The target is a flagellar FlbT family protein from Rhodospirillaceae: MSLKINLAQGESILIGKAKVQNGGSGRCVLIVSGSENVLREKRIMLEKDATTPVRRLYFLTQSIYLADDKPILFDLYHQIAREAVAAWPILTGPITDIGELILVERYYDALMACHALVDVERELLGEAAEETQK

The starting design is a 72-residue minibinder: QKNMSFPDEFFLNILERILEKAPGDPGEKKRIIADFRSANSFEEVKKKLEKYPDSPVGKKAKEAVKRAEKMM

A model of the two together, with the target as the first chain:
Amino acid sequence: MSLKINLAQGESILIGKAKVQNGGSGRCVLIVSGSENVLREKRIMLEKDATTPVRRLYFLTQSIYLADDKPILFDLYHQIAREAVAAWPILTGPITDIGELILVERYYDALMACHALVDVERELLGEAAEETQK
Amino acid sequence: QKNMSFPDEFFLNILERILEKAPGDPGEKKRIIADFRSANSFEEVKKKLEKYPDSPVGKKAKEAVKRAEKMM
Repeated sequence: MSLKINLAQGESILIGKAKVQNGGSGRCVLIVSGSENVLREKRIMLEKDATTPVRRLYFLTQSIYLADDKPILFDLYHQIAREAVAAWPILTGPITDIGELILVERYYDALMACHALVDVERELLGEAAEETQK
Repeated sequence: QKNMSFPDEFFLNILERILEKAPGDPGEKKRIIADFRSANSFEEVKKKLEKYPDSPVGKKAKEAVKRAEKMM
């Protein structure tokens, strides 16, 4: 089975361990065959940017998704999830949903759910900052 | 059960969600989920694992518990 991936000029994507960039003058379409995990550059969390509890959970989930040897990373999952739940108790349900997805080996779905939760955390942090200013 | 560790509580909650969605006999699902909810530790659930039948629900429960253990 193959994936068709649309890349804008200059856009990069991870395919397995390789970073592939569209160095052309316009959009291109990649056809990726095989079982390699794919992650678009805009969804890649850099370790230096994993500075909040949910961002750290996203970075770990991303690492699990991309890793060849996933079990080496599993011990860390509940530790990072604990930190995220402690910081944001209202997110306990969604964080547990992500854990379920990882446990049943739906790693990409877990990553996308966690990506959505990063957005929610950003909103929560913005609300906290507004309350402090008032 | 107020003193259960975070990993035990976290994964027991995940196991409930998995079993709630699993196909199979509703009565069997309720009995196994009750084991997960009443447990005071993950080890209690592990000890009951061999009692679960080789039904679709029982196999799902056994597999989920083994996977969760590897994440702890």

The site is mostly helical, with target Phe74, Tyr77, His78, Ala81 and Arg82 in one stretch and Gly93 to Glu105 in another. The binder starts with Phe6, Pro7, Phe10, Phe11, Ile14, Arg17, Ile18 and Lys21 of helix 1 against this surface, joined by Arg67 and Met71 of helix 4. All structures and effects here come from computation, not from experiment. Each trial mutates the incumbent, meaning the best design so far, and is compared with it.

Trial 1 is Met72Leu: predicted binding goes down sharply. The binder's last residue only grazes target Asp75 and His78, yet with leucine there the complex can no longer be modelled with confidence. A branched side chain may fit less easily than flexible methionine, but such light contact hardly explains so large a loss.

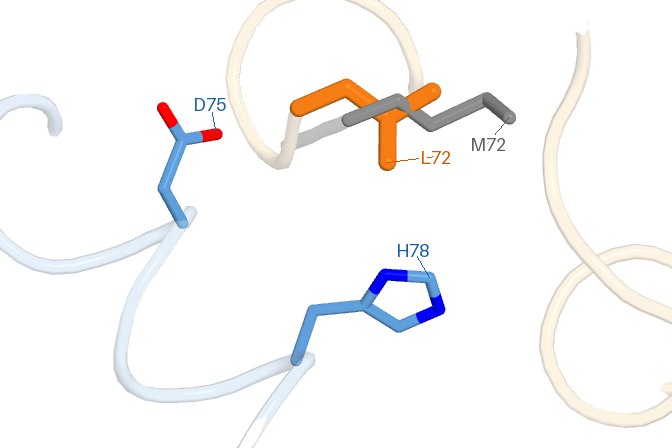
Met72Leu near target Asp75 and His78, with the old side chain gray, the new one orange and target residues blue. The close-ups each come from a single predicted structure, whose polar contacts are dashed; the text goes by what most predictions agree on, which may be fewer bonds.

Trial 2, Pro7Glu/Ala22Ser, greatly weakens predicted affinity for the target. Binder Pro7 rests against target His78, while Ala22 lies in a loop without lasting contact. The variant has no dependable binding mode. Losing a rigid, nonpolar ring early in helix 1 is the likelier cause, though the two mutations are not separated.

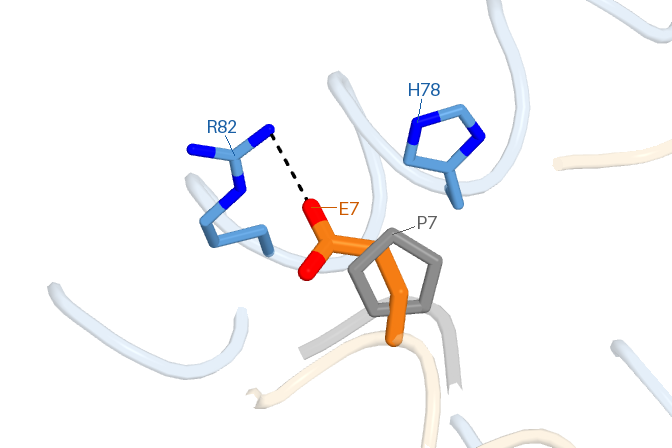
Pro7Glu with target His78 and Arg82.

In trial 3, Asn13Val is computed to be a strongly affinity-reducing change. Binder Asn13 just brushes target Thr96, and the variant's placement is uncertain. The contacts say little here; perhaps a β-branched, nonpolar residue is a poor match for this part of helix 1.

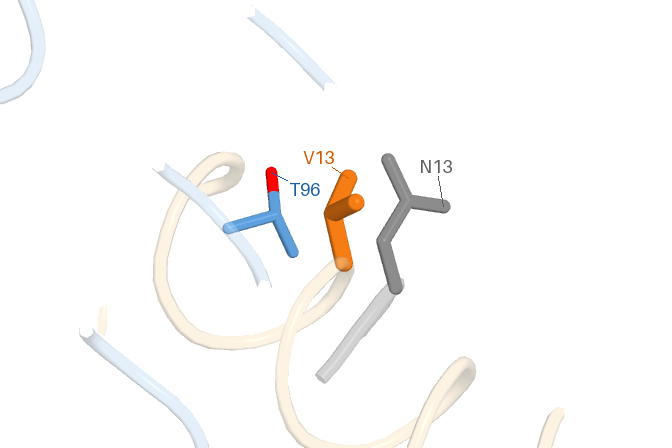
Asn13Val beside target Thr96.

Trial 4 is Pro7Asp/Arg17Asn: modelled binding drops steeply. Binder Arg17 forms a salt bridge with target Asp97, hydrogen-bonds to the Gly93 backbone and lies against Thr96. Asparagine has neither its charge nor its reach. The proline that meets target His78 is also gone, so either mutation could explain why no convincing complex emerges.

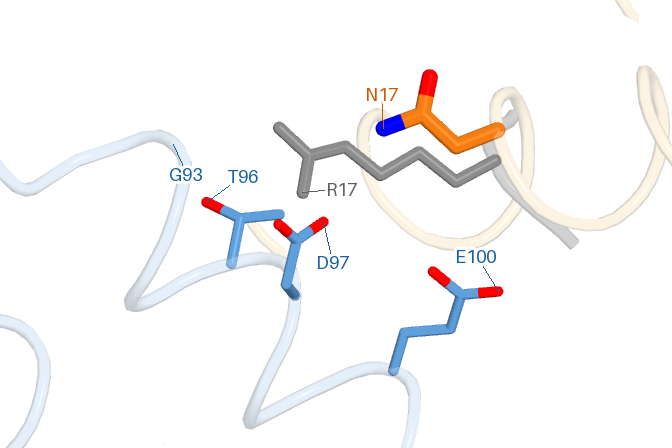
Arg17Asn, with the variant laid onto the earlier design's pose, near target Gly93, Thr96, Asp97 and Glu100.

Trial 5, Ile18Val/Arg67Lys, improves predicted affinity for the target. Binder Ile18 touches target Glu100, Leu103 and Val104, of which the smaller valine keeps Val104. Lys67 stays against target Leu103 and trades arginine's hydrogen bond to that residue's backbone for a salt bridge with Glu105. Elsewhere, binder Arg17 picks up contact with target Glu100, and binder Met71 loses target Tyr77. The new charge pair may help, or the smaller residue may let helix 1 settle better, but neither mutation can be credited alone. Both are carried forward in the new incumbent.

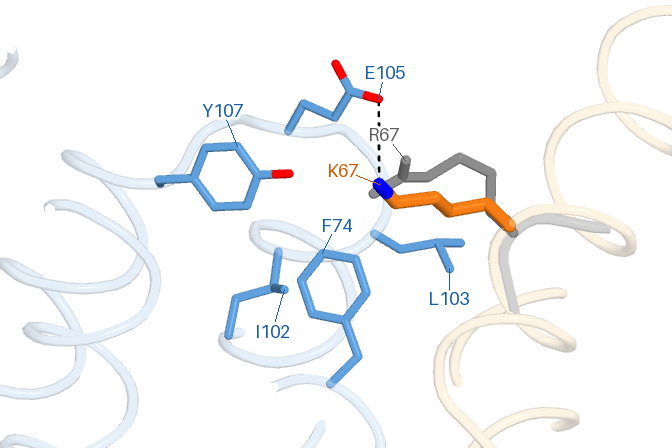
Arg67Lys among target Phe74, Ile102, Leu103, Glu105 and Tyr107.

In trial 6, Glu16Gln/Leu49Ile is predicted to be an affinity-reducing change. Neither binder position, 16 in helix 1 or 49 in helix 3, holds a contact with the target before or after. Binder Met71 even regains target Tyr77, so the contacts do not explain the loss. An effect on the binder's own charge balance or packing is possible.

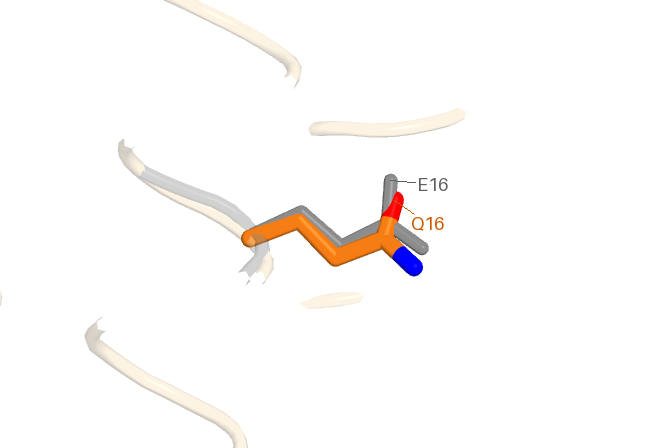
Glu16Gln, with no target residue close enough to draw.

Trial 7 is Arg17Glu: expected binding falls a long way. In the incumbent, this arginine lies along target Thr96 and Glu100 and pairs with Asp97. With glutamate, the binder finds no reliable position. The natural inference is electrostatic, since the mutation removes a salt bridge and puts a negative charge beside acidic target side chains.

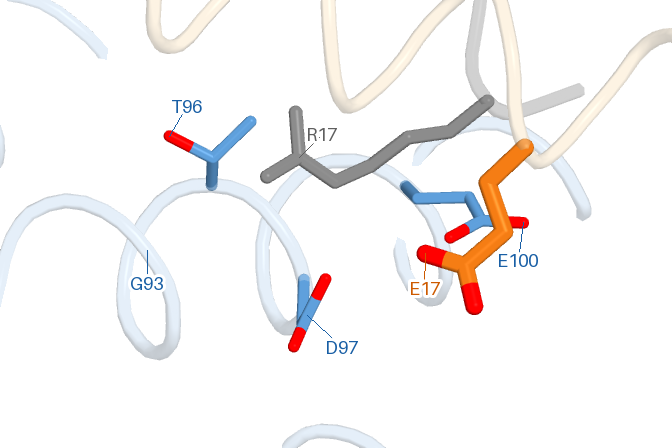
Arg17Glu, with the variant laid onto the earlier design's pose, beside target Gly93, Thr96, Asp97 and Glu100.

Trial 8, Gln1Asn/Pro7Ile, severely weakens computed affinity. Binder Gln1 makes no persistent contact, which points suspicion at Pro7 and its fit against target His78. The bound arrangement again becomes uncertain. If position 7 is responsible, negative charge cannot be the whole story, because isoleucine is nonpolar. Proline's shape or backbone constraint would fit all three replacements, although each comes with a second mutation.

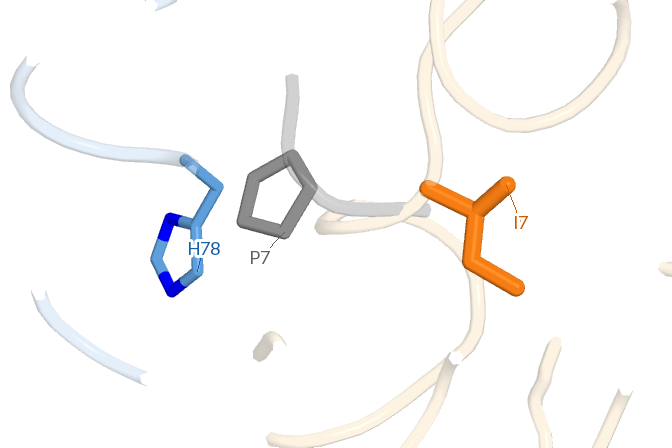
Pro7Ile, with the variant laid onto the earlier design's pose, next to target His78.

In trial 9, Phe10Leu is modelled as a strongly affinity-reducing change. The binder's ring sits among target Tyr77, Ala81, Ile95 and Thr96, spanning both stretches of the site. Leucine is also hydrophobic but gives no trustworthy complex, suggesting that this spot needs the size and flat face of an aromatic ring.

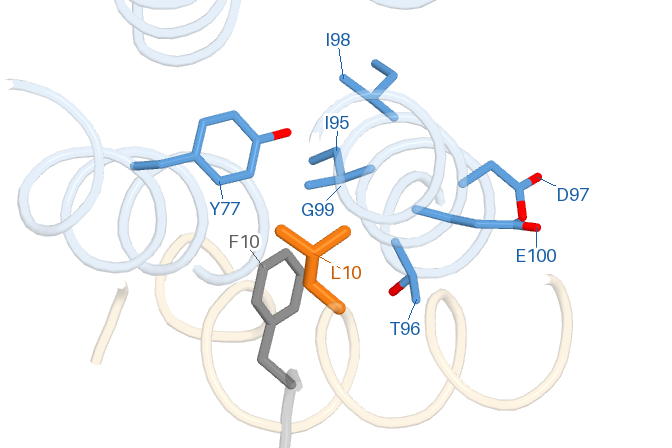
Phe10Leu, with the variant laid onto the earlier design's pose, among target Tyr77 and Ile95 through Glu100.

Trial 10 is Phe11Tyr: predicted binding goes up. Binder Phe11 already leans on target His78, and tyrosine keeps that contact while adding a hydrogen bond to it. Histidine can donate or accept such a bond, so a ring with a hydroxyl is a good partner, and this plausibly drives the gain.

The surrounding contacts shift too. Binder Phe10 gains target Gly99 and loses Ala81 and Thr96, binder Val18 reaches target Glu100, and binder Lys67 loses its salt bridge with target Glu105. That bridge therefore seems dispensable in this setting. Tyr11 joins Val18 and Lys67 in the incumbent.

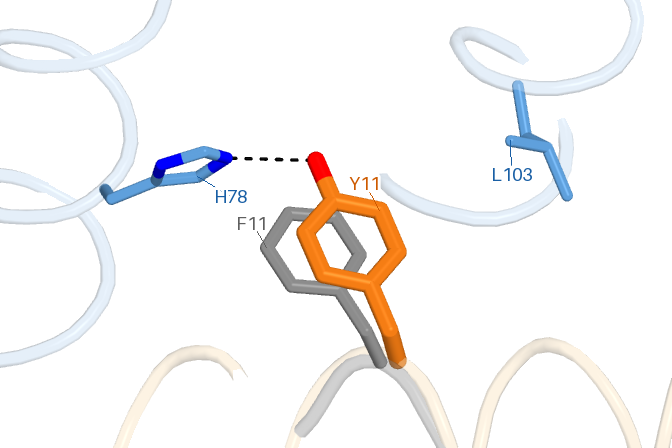
Phe11Tyr with target His78 and Leu103.

Trial 11, Leu49Ile, leaves predicted affinity about where it is. Binder residue 49 stays off the interface, and although Arg17 recovers its hydrogen bond to the backbone of target Gly93, the mutation is not kept. The result hints that Glu16Gln caused the loss in trial 6, with the caveat that the incumbent has changed since then.

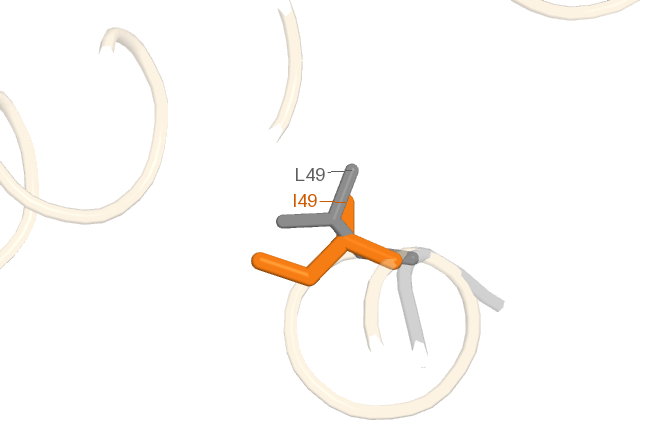
Leu49Ile, with no target residue within drawing distance.

In trial 12, Phe6Leu/Ile14Met is computed to reduce affinity heavily. Binder Phe6 covers target Ala81 and Arg82, and binder Ile14 fits against target Gly99, Glu100 and Leu103. The variant cannot be placed with any certainty. Glycine lets a partner helix come close, so the longer methionine may crowd that spot, but losing the ring at position 6 could matter just as much.

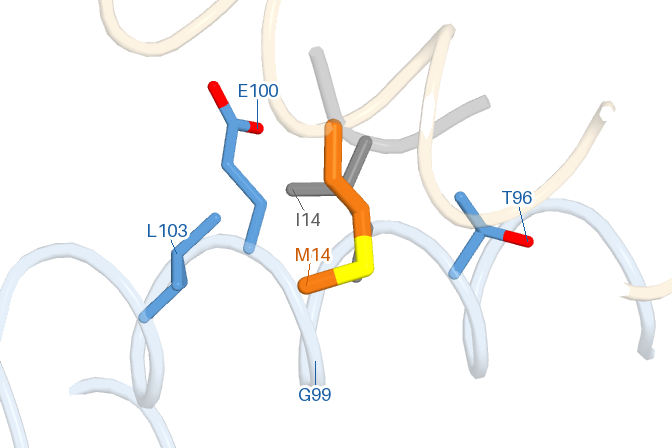
Ile14Met facing target Thr96, Gly99, Glu100 and Leu103.

Trial 13 is Phe10Val/Ile14Val: modelled binding goes down sharply. These binder residues are a helical turn apart and share target Gly99, with Phe10 extending to Tyr77 and Ile95 and Ile14 to Glu100 and Leu103. Shrinking both probably hollows out the middle of the interface, and no well-defined complex remains. Given trial 9, the loss of Phe10 could be enough, so Ile14Val cannot be judged by itself.

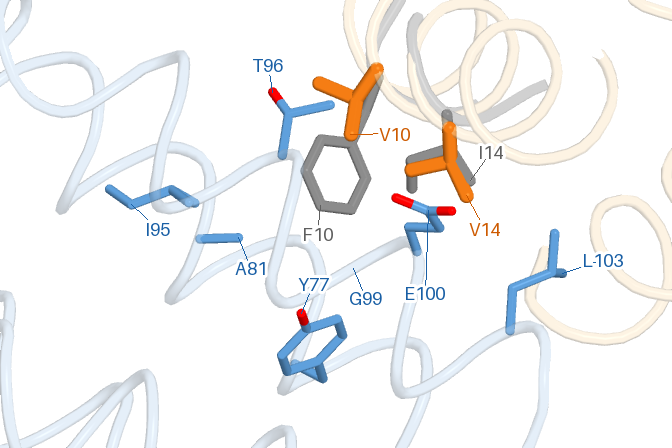
Phe10Val/Ile14Val, with the variant laid onto the earlier design's pose, among target residues including Tyr77, Ile95, Gly99 and Leu103.

Trial 14, Ser5Pro, greatly weakens expected affinity. Neither serine nor proline at this binder loop position stays in touch with the target, so contacts offer no explanation. Proline restricts the backbone and lacks serine's hydroxyl, which might disturb the entry into helix 1 just ahead of Phe6.

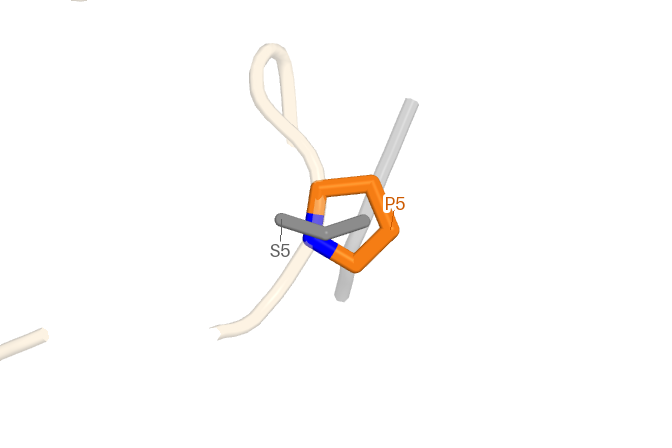
Ser5Pro, with the old binder laid onto the new pose and no target residue near enough to draw.

In trial 15, Ser41Asn is predicted to be an essentially affinity-neutral change. One small polar residue replaces another in a binder loop, and neither engages the target, so a small effect makes sense. The incumbent keeps its serine.

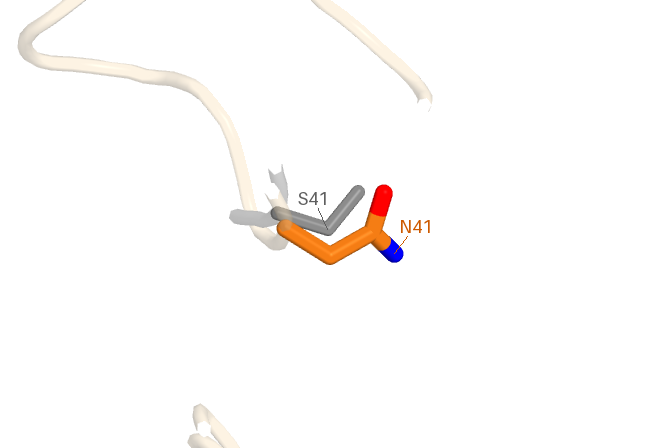
Ser41Asn, with no target residue close enough to show.

Trial 16 is Met71Ser: computed binding drops steeply. From helix 4, binder Met71 reaches a hydrophobic patch made of target Phe74, Ile102 and Leu103. Serine is short and polar, and presumably leaves that patch uncovered. The binder's position becomes unreliable, which suggests that this methionine is an anchor.

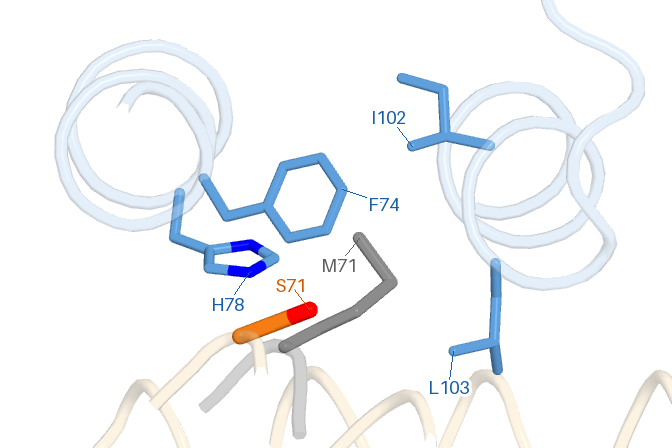
Met71Ser with target Phe74, His78, Ile102 and Leu103.

Trial 17, Phe6Val/Arg17Ser, severely weakens predicted affinity. Valine removes the binder's ring from target Ala81 and Arg82, while serine removes the long cationic side chain that meets target Thr96 and Asp97. No credible binding mode results. Either loss could be responsible, and both agree with the earlier trials at these positions.

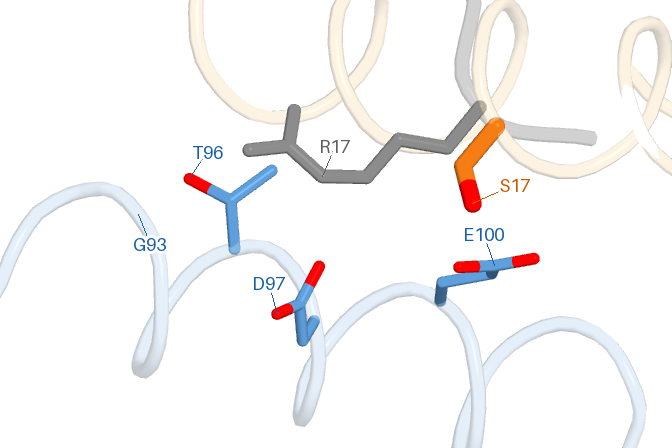
Arg17Ser, with the variant laid onto the earlier design's pose, near target Gly93, Thr96, Asp97 and Glu100.

The best design overall is the one from trial 10, which carries Phe11Tyr/Ile18Val/Arg67Lys and is predicted to bind far better than the start, with a confidently modelled interface. Its sequence is: QKNMSFPDEFYLNILERVLEKAPGDPGEKKRIIADFRSANSFEEVKKKLEKYPDSPVGKKAKEAVKKAEKMM

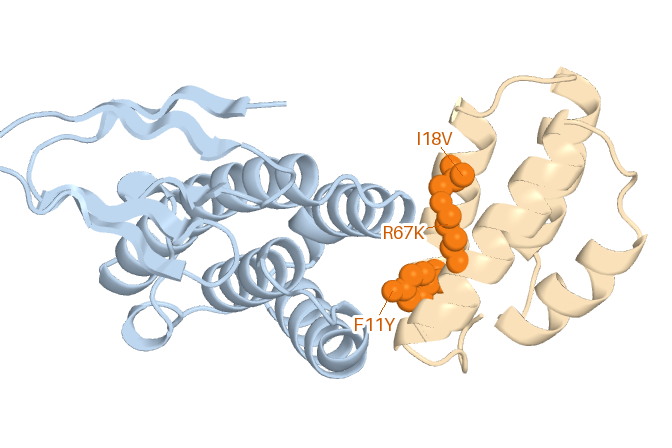
The whole final complex, with the target pale blue, the binder pale orange and the side chains that differ from the start as orange spheres.

Against this target, the predictions favor a binder helix with a substantial nonpolar face. That means Phe10 against target Tyr77, Ile95 and Gly99, flanked by Phe6 over target Ala81 and Arg82 and by Ile14 over target Gly99, Glu100 and Leu103. The case for the ring at position 10 is direct, whereas those for positions 6 and 14 rest on paired mutations. At binder position 11 they favor tyrosine, which both touches and hydrogen-bonds to target His78 and is the only gain traced to a single mutation.

Further along, the models favor long, positive binder side chains opposite the acidic surface, with Arg17 at target Asp97 and Lys21, which no trial varies, at target Glu100. Binder Val18 and Lys67 are favored as a pair, ending up against target Glu100 and Leu103 respectively. Helix 4 should also supply a long hydrophobic residue, here Met71, for target Phe74, Ile102 and Leu103.

The predictions argue against shrinking the binder's hydrophobic anchors, putting an acid at position 17 and, less certainly, replacing Pro7. They also call for care at the rim of the interface, where Ser5Pro, Asn13Val and Met72Leu each cost a great deal of predicted affinity despite little or no direct contact with the target.